# A minibinder against an Ecp2 domain protein of Puccinia graminis

The starting design was a 90-residue minibinder that rested its first helix and part of its β-sheet against the strands and loops of its target. That target was an Ecp2 effector protein domain-containing protein from Puccinia graminis f. sp. tritici, the wheat stem rust fungus. Every structure and binding outcome described here was computed, not measured.

Target sequence: MSVYKFLMISVGLLSYSPLSAAKSCYHALVDVNQCTDAASKIPYSGDDKSMMFTSDKPENVQSGRCSVTVVRETLTDTSAVAPKADIDAAIQTILGCAQHSGMTEVSTKGSSILVTIHAA

Starting binder sequence: MAKFIKLLEKLGLEVEINDIWYMYKDGDEARVFELDVRLKDSDRKIELYYIQRKNKKTSVIELKFEDGSEKRFESKEDAADYLKELLENQ

Folding the sequences together gives this model.
Amino acid sequence: MSVYKFLMISVGLLSYSPLSAAKSCYHALVDVNQCTDAASKIPYSGDDKSMMFTSDKPENVQSGRCSVTVVRETLTDTSAVAPKADIDAAIQTILGCAQHSGMTEVSTKGSSILVTIHAA
Amino acid sequence: MAKFIKLLEKLGLEVEINDIWYMYKDGDEARVFELDVRLKDSDRKIELYYIQRKNKKTSVIELKFEDGSEKRFESKEDAADYLKELLENQ
Repeated sequence: MSVYKFLMISVGLLSYSPLSAAKSCYHALVDVNQCTDAASKIPYSGDDKSMMFTSDKPENVQSGRCSVTVVRETLTDTSAVAPKADIDAAIQTILGCAQHSGMTEVSTKGSSILVTIHAA
Repeated sequence: MAKFIKLLEKLGLEVEINDIWYMYKDGDEARVFELDVRLKDSDRKIELYYIQRKNKKTSVIELKFEDGSEKRFESKEDAADYLKELLENQ
């Protein structure tokens, strides 16, 4: 009895490890260095220690053949803002796809922010 | 919209966000997501326009097929049902 309990707990802990929930991976190959450079161009508001993504329009930034888009999922929800760290984490999640391109969402107090990496 | 994309992926479709722009649609300011939708195991490509009108609470879905024909749906659920039937009939 107790051996099966320990094994099930261990499997459950492994299930808690994935942070890639809700991502979609694309097939088009992009260069990680170009995508990292593109990400540095995303506009943020605030001072250096508390930068937030607050744009109410799609932000599309590009370096070489890598394009990164950050956009609120809903048109009119101004509470959909996120710290830069959360956008950076979403980008790292997508770069974990086999071709380094895809889409994921960032949770906010409002609706989600969508982050995509795609071939330009 | 992310939930709609996940629904289509669960049906076996491949979906990529291709472009985002603004236009007037049905007399209203609107934002459009262009999605490239591919049927799995097929070269067939469907352009899907997810249209968010500023003063409407529901999204419009328009499909454009390779033969130039178009279909309009006033709900995400109806569009998903149509795409499911296409997959079942291919």

The binder's first helix lay beside target Ser24 and Met103, while its first strand ran along target Tyr26 and His27. From the next strands, binder Phe33 covered target Val71 and Leu114, and binder Arg31 and Gln52 reached the backbone around target Glu73. Each variant was made from the best design so far, called the parent sequence, and compared with it.

## 1. Glu14 to Gln, Glu16 to Gln and Phe33 to Tyr

In the binder's first strand, Glu14 hydrogen-bonded to target His27 and Glu16 lay against target Tyr26. Phe33, in the second strand, touched target Val71 and Leu114. With all three mutated, predicted binding was greatly weakened relative to the parent sequence.

No reliable pose emerged. Removing the negative charges or pushing a hydroxyl into a nonpolar patch could have been responsible, but the effects could not be separated.

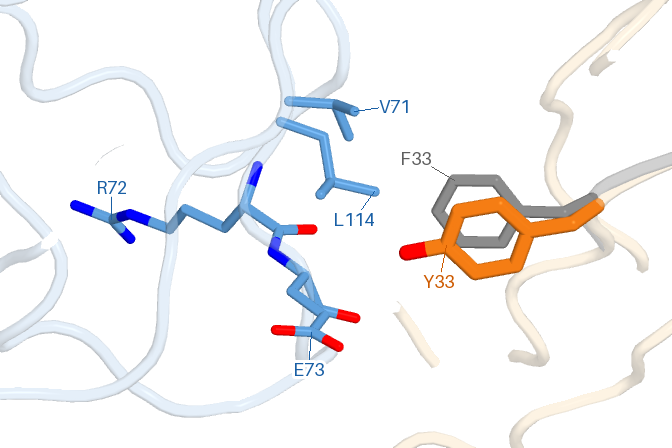
Phe33 to Tyr, overlaid on the parent's pose, with the old side chain gray, the new one orange, and target Val71, Arg72, Glu73 and Leu114 blue. The close-ups each come from a single predicted structure, whose polar contacts are dashed; the description keeps to bonds found in a majority of the models.

## 2. Glu9 to Leu

Glu9, in the binder's first helix, formed a hydrogen bond with target Ser24. The leucine variant had lower predicted affinity than the parent sequence and was set aside.

Leucine still touched Ser24 but could not hydrogen-bond through its side chain. Binder Ile17 also lost contact with target Thr116, and binder Arg31 its bond to target Thr74. The new packing apparently did not repay these losses.

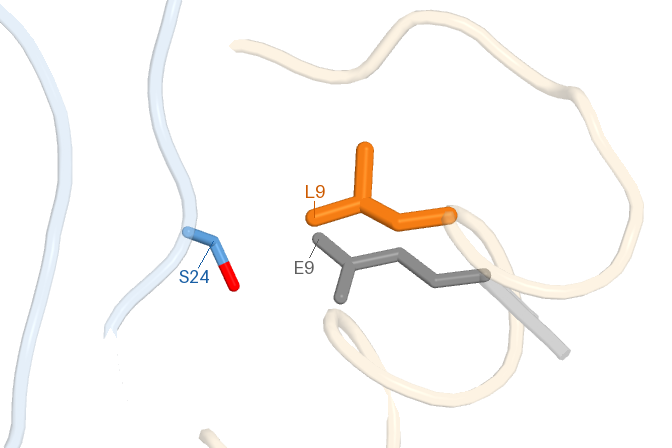
Glu9 to Leu beside target Ser24.

## 3. Glu16 to Asp and Ile17 to Leu

In the first strand, binder Glu16 leaned on target Tyr26, while Ile17 bonded to that tyrosine through its backbone and touched target Thr116. The paired mutations were expected to improve binding, and the variant became the parent sequence.

Asp16 hydrogen-bonded to the backbone of target His27 and Ala28, and Leu17 settled against target Tyr26, Thr116 and His118. Binder Glu14 lost its hydrogen bond to His27. A short carboxylate side chain suits the backbone amides of a loop, which may explain the gain, although neither mutation was tested alone.

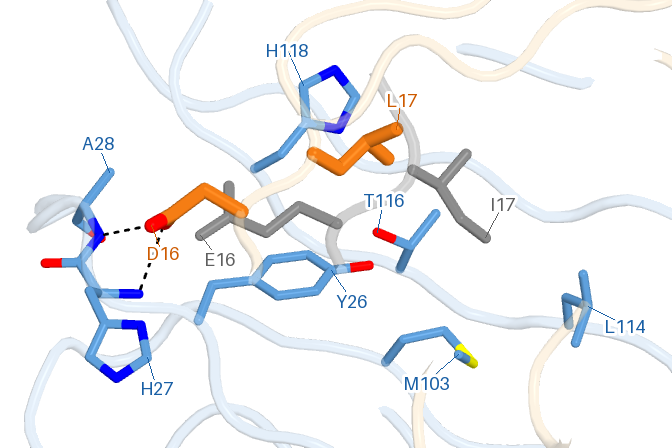
Glu16 to Asp and Ile17 to Leu with target Tyr26, His27, Ala28, Thr116 and His118.

## 4. Lys6 to Gln

Lys6, in the binder's first helix, donated a hydrogen bond to the backbone of target Lys23. Once glutamine was in the sequence, modelled affinity was lower, so lysine stayed.

Gln6 kept that bond, and the helix gained other contacts. However, binder Glu9 lost its bond to target Ser24, and binder Asp16 no longer touched target Tyr26. A small, unfavorable shift in seating was a possible cause.

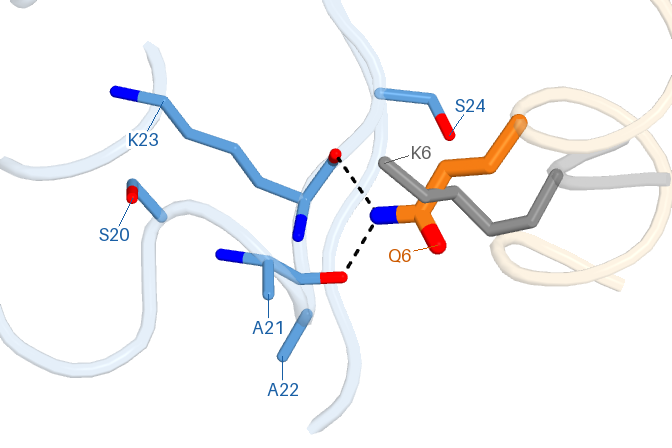
Lys6 to Gln near target Ala22, Lys23 and Ser24.

## 5. Glu9 to Leu

In the current parent sequence, binder Glu9 both touched and hydrogen-bonded to target Ser24. According to the prediction, the leucine variant bound better than this parent, and it was carried forward.

Leu9 rested on Ser24, and a backbone-to-backbone hydrogen bond appeared between binder Val15 and target His27, while binder Lys6 released target Lys23. The same mutation had been unfavorable in variant 2. With Asp16 and Leu17 present, giving up polar contacts on the helix may have let the strand pair more closely with the target.

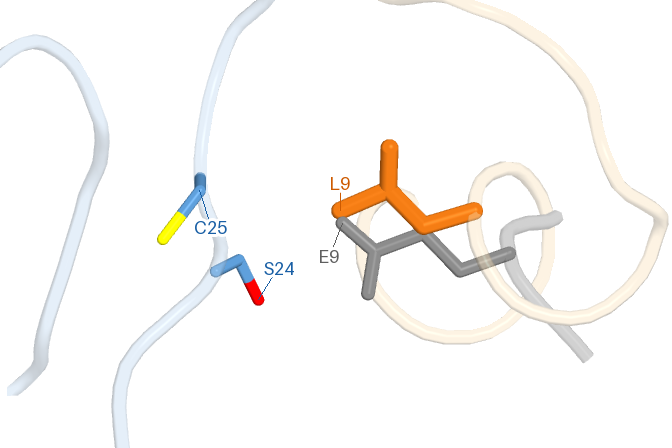
Glu9 to Leu with target Ser24 and Cys25.

## 6. Ile20 to Val, Glu62 to Asn and Ser69 to Thr

Binder Ile20, in the first strand, grazed target Pro58, Thr69 and Val71. Binder Glu62 and Ser69, in the fourth and fifth strands, had no persistent target contact. Together, the mutations sharply weakened computed binding and were dropped.

Val20 lay against Pro58, and the other two positions still made no lasting contact. The interface offered no clear explanation for so large a loss.

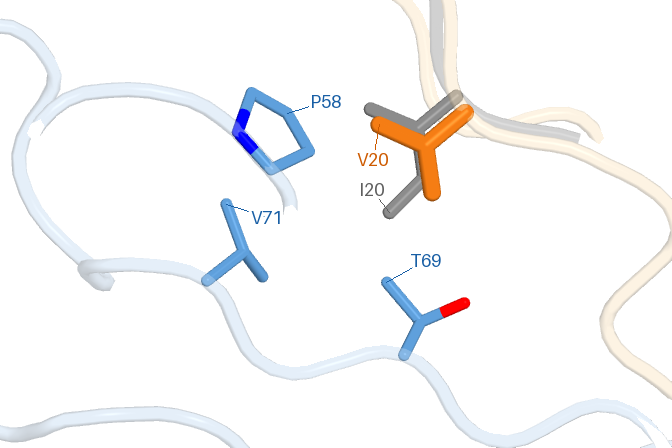
Ile20 to Val near target Pro58, Thr69 and Val71.

## 7. Lys6 to Arg

Binder Lys6 now only brushed target Ala22 and Ser24. The arginine variant's predicted affinity was similar to that of the parent sequence, which was retained.

Arg6 formed a salt bridge with target Glu105. Exposed ion pairs often gain little more than they cost in lost hydration and mobility, as may have happened here.

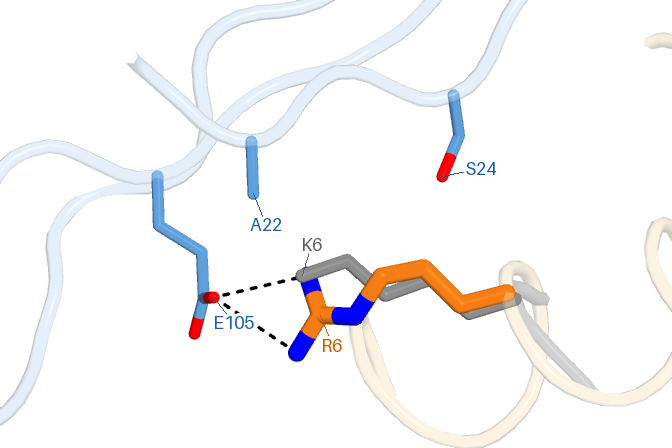
Lys6 to Arg with target Ala22, Ser24 and Glu105.

## 8. Ala2 to Leu

Ala2, at the start of the binder's first helix, sat against target Met103 and Glu105. Mutation to leucine was expected to leave binding about as it was, and it was not adopted.

Leu2 spread across target Ala22 to Ser24 and Met103 to Glu105, and its backbone bonded to Ser24. A broader footprint here apparently added little net stability.

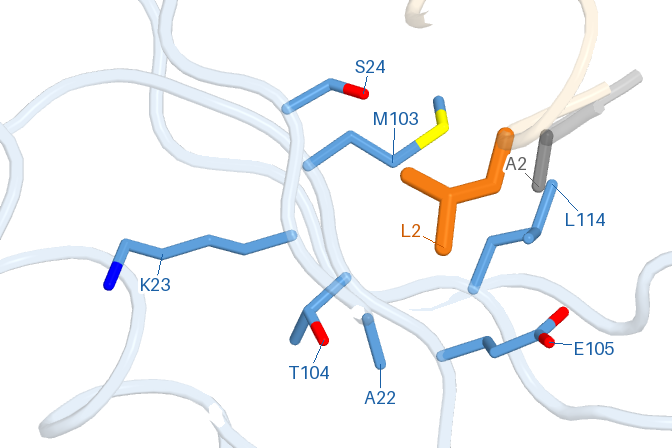
Ala2 to Leu among target Ala22, Lys23, Ser24, Met103, Thr104 and Glu105.

## 9. Leu17 to Tyr, Tyr22 to Phe and Tyr24 to Glu

Along the binder's first strand, Leu17 touched target Tyr26, Thr116 and His118, Tyr22 touched target Pro58, and Tyr24 had no regular target partner. With these three mutations in place, predicted affinity was higher, and the variant became the parent sequence.

Tyr17 and Phe22 kept their predecessors' partners, Glu24 stayed clear, and binder Ile20 gained packing against Pro58. An aromatic ring at position 17 plausibly suited the neighboring tyrosine and histidine rings of the target, but the gain could be assigned only to the set.

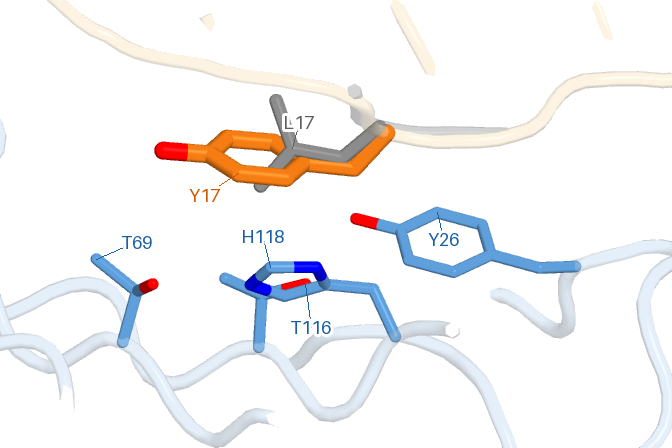
Leu17 to Tyr with target Tyr26, Thr69, Thr116 and His118.

## 10. Glu14 to Leu

Binder Glu14 lay against target His27, without its original hydrogen bond. Mutation to leucine left predicted binding far weaker than that of the parent sequence.

The binder could no longer be placed with confidence. This single mutation suggested that the glutamate supplied more than packing, perhaps an electrostatic attraction to the histidine or a well-hydrated strand edge.

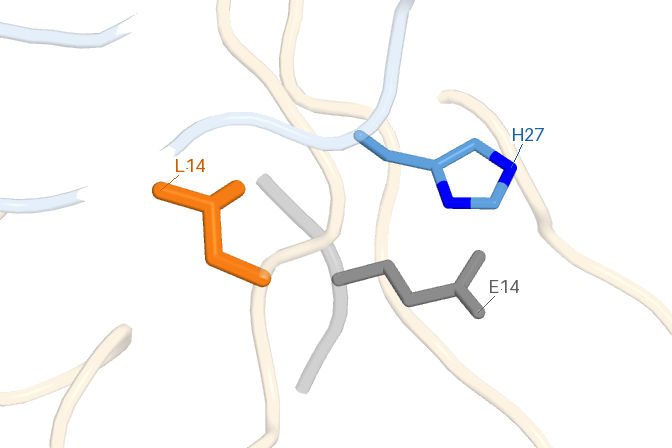
Glu14 to Leu, overlaid on the parent's pose, beside target His27.

## 11. Glu14 to Phe and Ile20 to Leu

In the same strand, binder Glu14 contacted target His27 and binder Ile20 contacted target Pro58. The double variant was predicted to bind much worse than the parent sequence.

Its position on the target was uncertain. The result agreed with a preference for glutamate at position 14, although Leu20 might also have contributed.

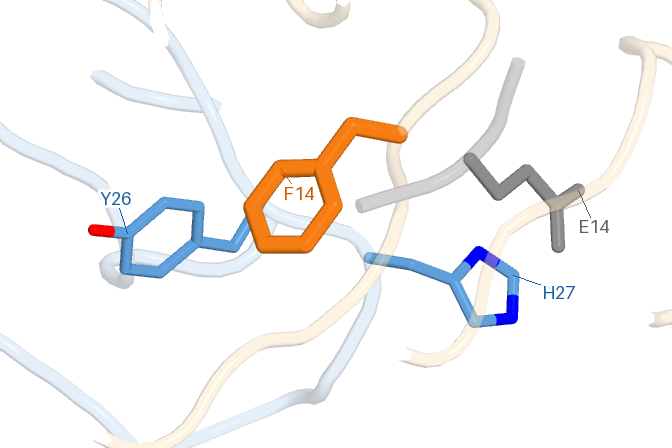
Glu14 to Phe, superimposed on the parent's pose, near target Tyr26 and His27.

## 12. Ala2 to Leu

In the parent sequence from variant 9, binder Ala2 touched target Met103 and Glu105 and bonded through its backbone to target Glu73. With leucine, computed binding was essentially unchanged, and alanine was kept.

Leu2 made the same wider contacts as in variant 8, with its backbone bonded to target Ser24. The site again seemed to accept bulk without rewarding it.

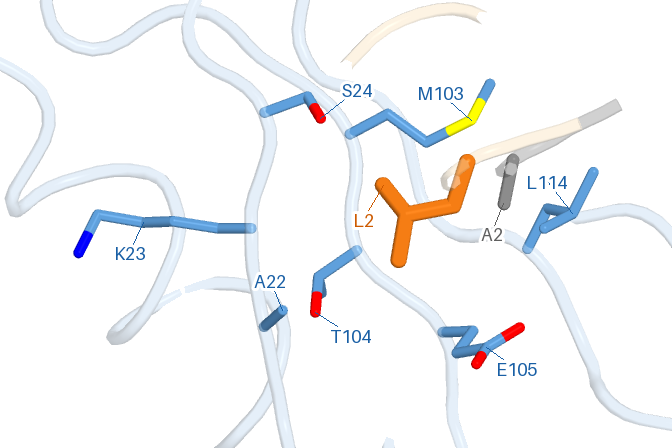
Ala2 to Leu with target Ala22 through Ser24 and Met103 through Glu105.

## 13. Ile5 to His, Lys6 to His and Arg31 to Tyr

On the binder's helix, Ile5 touched target Met103 and Lys6 skimmed target Ser24. Arg31, in the second strand, bonded to the backbone of target Arg72 and Glu73 and lay against target Leu75. The triple variant's modelled affinity was far lower than the parent's.

Both histidines found contacts, and Tyr31 met target Pro58 and Leu75 but did not reproduce arginine's hydrogen bonds. Binder Val15 and Asp16 also lost bonds to target His27 and Ala28, respectively. A looser hold on the target backbone was a likely cause, though no one mutation could be blamed.

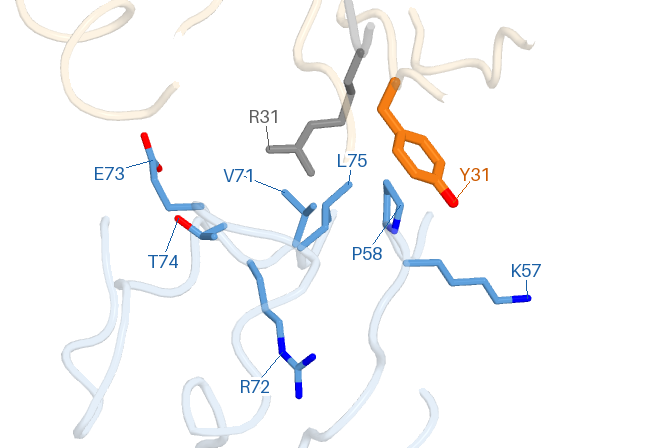
Arg31 to Tyr with target Pro58, Arg72, Glu73 and Leu75.

## 14. Lys6 to Gln, Asp16 to Ile and Arg31 to Glu

Binder Lys6 scarcely reached target Ser24, whereas Asp16 bonded to the target backbone at His27 and Ala28, and Arg31 did so at Arg72 and Glu73. The three mutations were expected to weaken binding severely.

No dependable pose was found. Isoleucine's side chain cannot accept hydrogen bonds and a carboxylate cannot donate them, so both backbone anchors were probably removed.

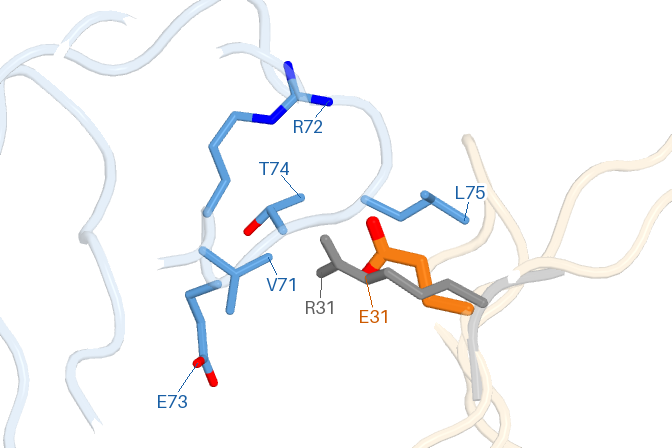
Arg31 to Glu, overlaid on the parent's pose, near target Val71 through Leu75.

## 15. Asn18 to Leu, Glu29 to Gly and Arg31 to Ser

In the binder's sheet, Asn18 lightly touched target His118, Glu29 grazed target Leu75, and Arg31 held the backbone of target Arg72 and Glu73. Once all three were mutated, predicted affinity was much lower.

Leu18 engaged His118, but Gly29 made no stable contact and Ser31 only brushed target Pro58 and Leu75. Binder Val15 and Asp16 lost their bonds to target His27. Serine was probably too short to replace arginine, and glycine may also have loosened the strand.

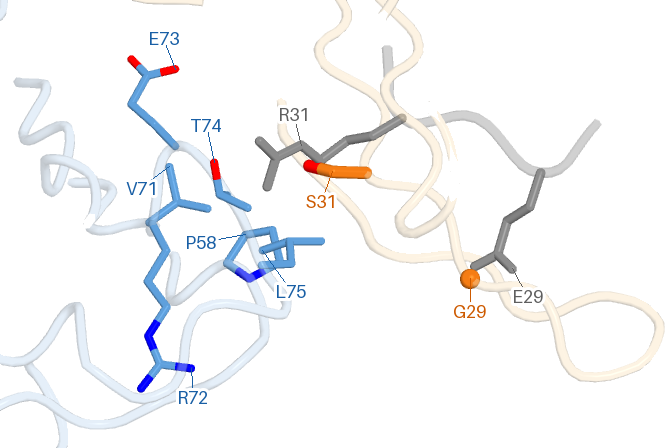
Arg31 to Ser and Glu29 to Gly with target Pro58, Arg72, Glu73 and Leu75.

## 16. Lys6 to Gln

Binder Lys6 had only marginal contact with target Ser24. According to the prediction, the glutamine variant bound about as well as the parent sequence, which was kept.

Gln6 was equally peripheral. Unlike in variant 4, there was no hydrogen bond from binder Glu9 to disturb, which may explain the tolerance. The result also pointed to the other two mutations as the source of the loss in variant 14.

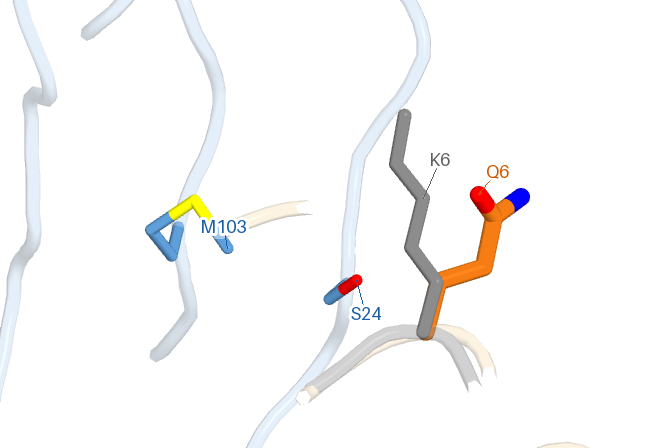
Lys6 to Gln near target Ser24 and Met103.

## 17. Ala2 to Leu and Gln52 to Met

Binder Ala2 contacted target Glu73, Met103 and Glu105. Gln52, in the binder's third strand, bonded to the backbone of Glu73 and touched target Leu75. The two mutations greatly weakened predicted binding relative to the parent sequence.

Leu2 repeated its earlier contacts. Met52 touched Glu73 without a hydrogen bond, and binder Arg31 lost its own bond to that residue. Because Leu2 alone had been neutral in this parent, replacing the glutamine amide was the likely cause.

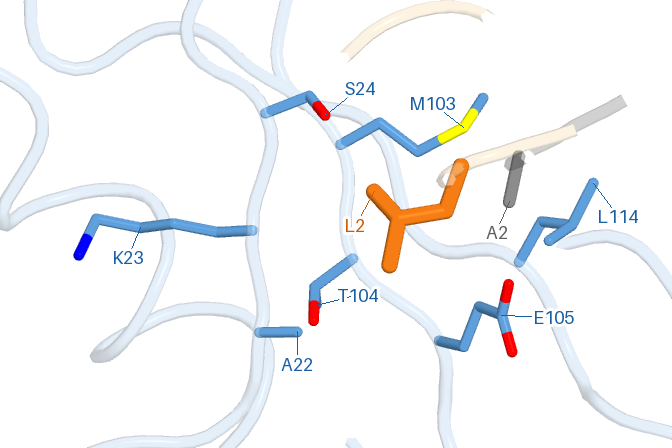
Ala2 to Leu beside target Ala22, Lys23, Ser24, Met103 and Glu105.

## The resulting design and the target's preferences

Variant 9 was the best design overall, with a confidently modelled interface and far better predicted binding than the start. It carried Leu9, Asp16, Tyr17, Phe22 and Glu24.

Final binder sequence: MAKFIKLLLKLGLEVDYNDIWFMEKDGDEARVFELDVRLKDSDRKIELYYIQRKNKKTSVIELKFEDGSEKRFESKEDAADYLKELLENQ

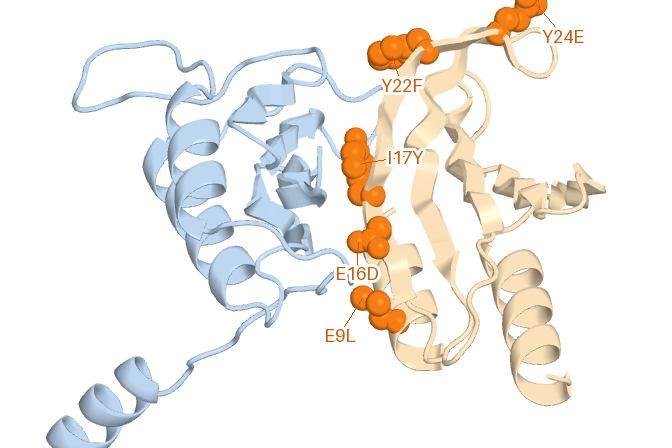
The final complex, with the target pale blue, the binder pale orange, and side chains that differ from the start as orange spheres.

The predictions favored a binder that held the target's backbone in two places. At target His27 and Ala28, this meant a short acid at binder position 16, backbone pairing from Val15, and glutamate at 14. At target Arg72 and Glu73, it meant long hydrogen-bond donors, binder Arg31 and Gln52.

Around these anchors, the favored design placed aromatic rings on the target: Tyr17 against Tyr26, Thr116 and His118, Phe22 against Pro58, and Phe33 against Val71 and Leu114, although none was tested alone. On the binder's helix, Ile5 covered target Met103, and leucine at 9 helped only after positions 16 and 17 had changed.

Extra bulk at binder position 2 and a salt bridge from position 6 brought no predicted benefit. The changes to avoid were replacing Glu14 and, on the evidence of combined mutations, trading the hydrogen bonds of Asp16, Arg31 or Gln52 for nonpolar packing, shorter reach or opposite charge.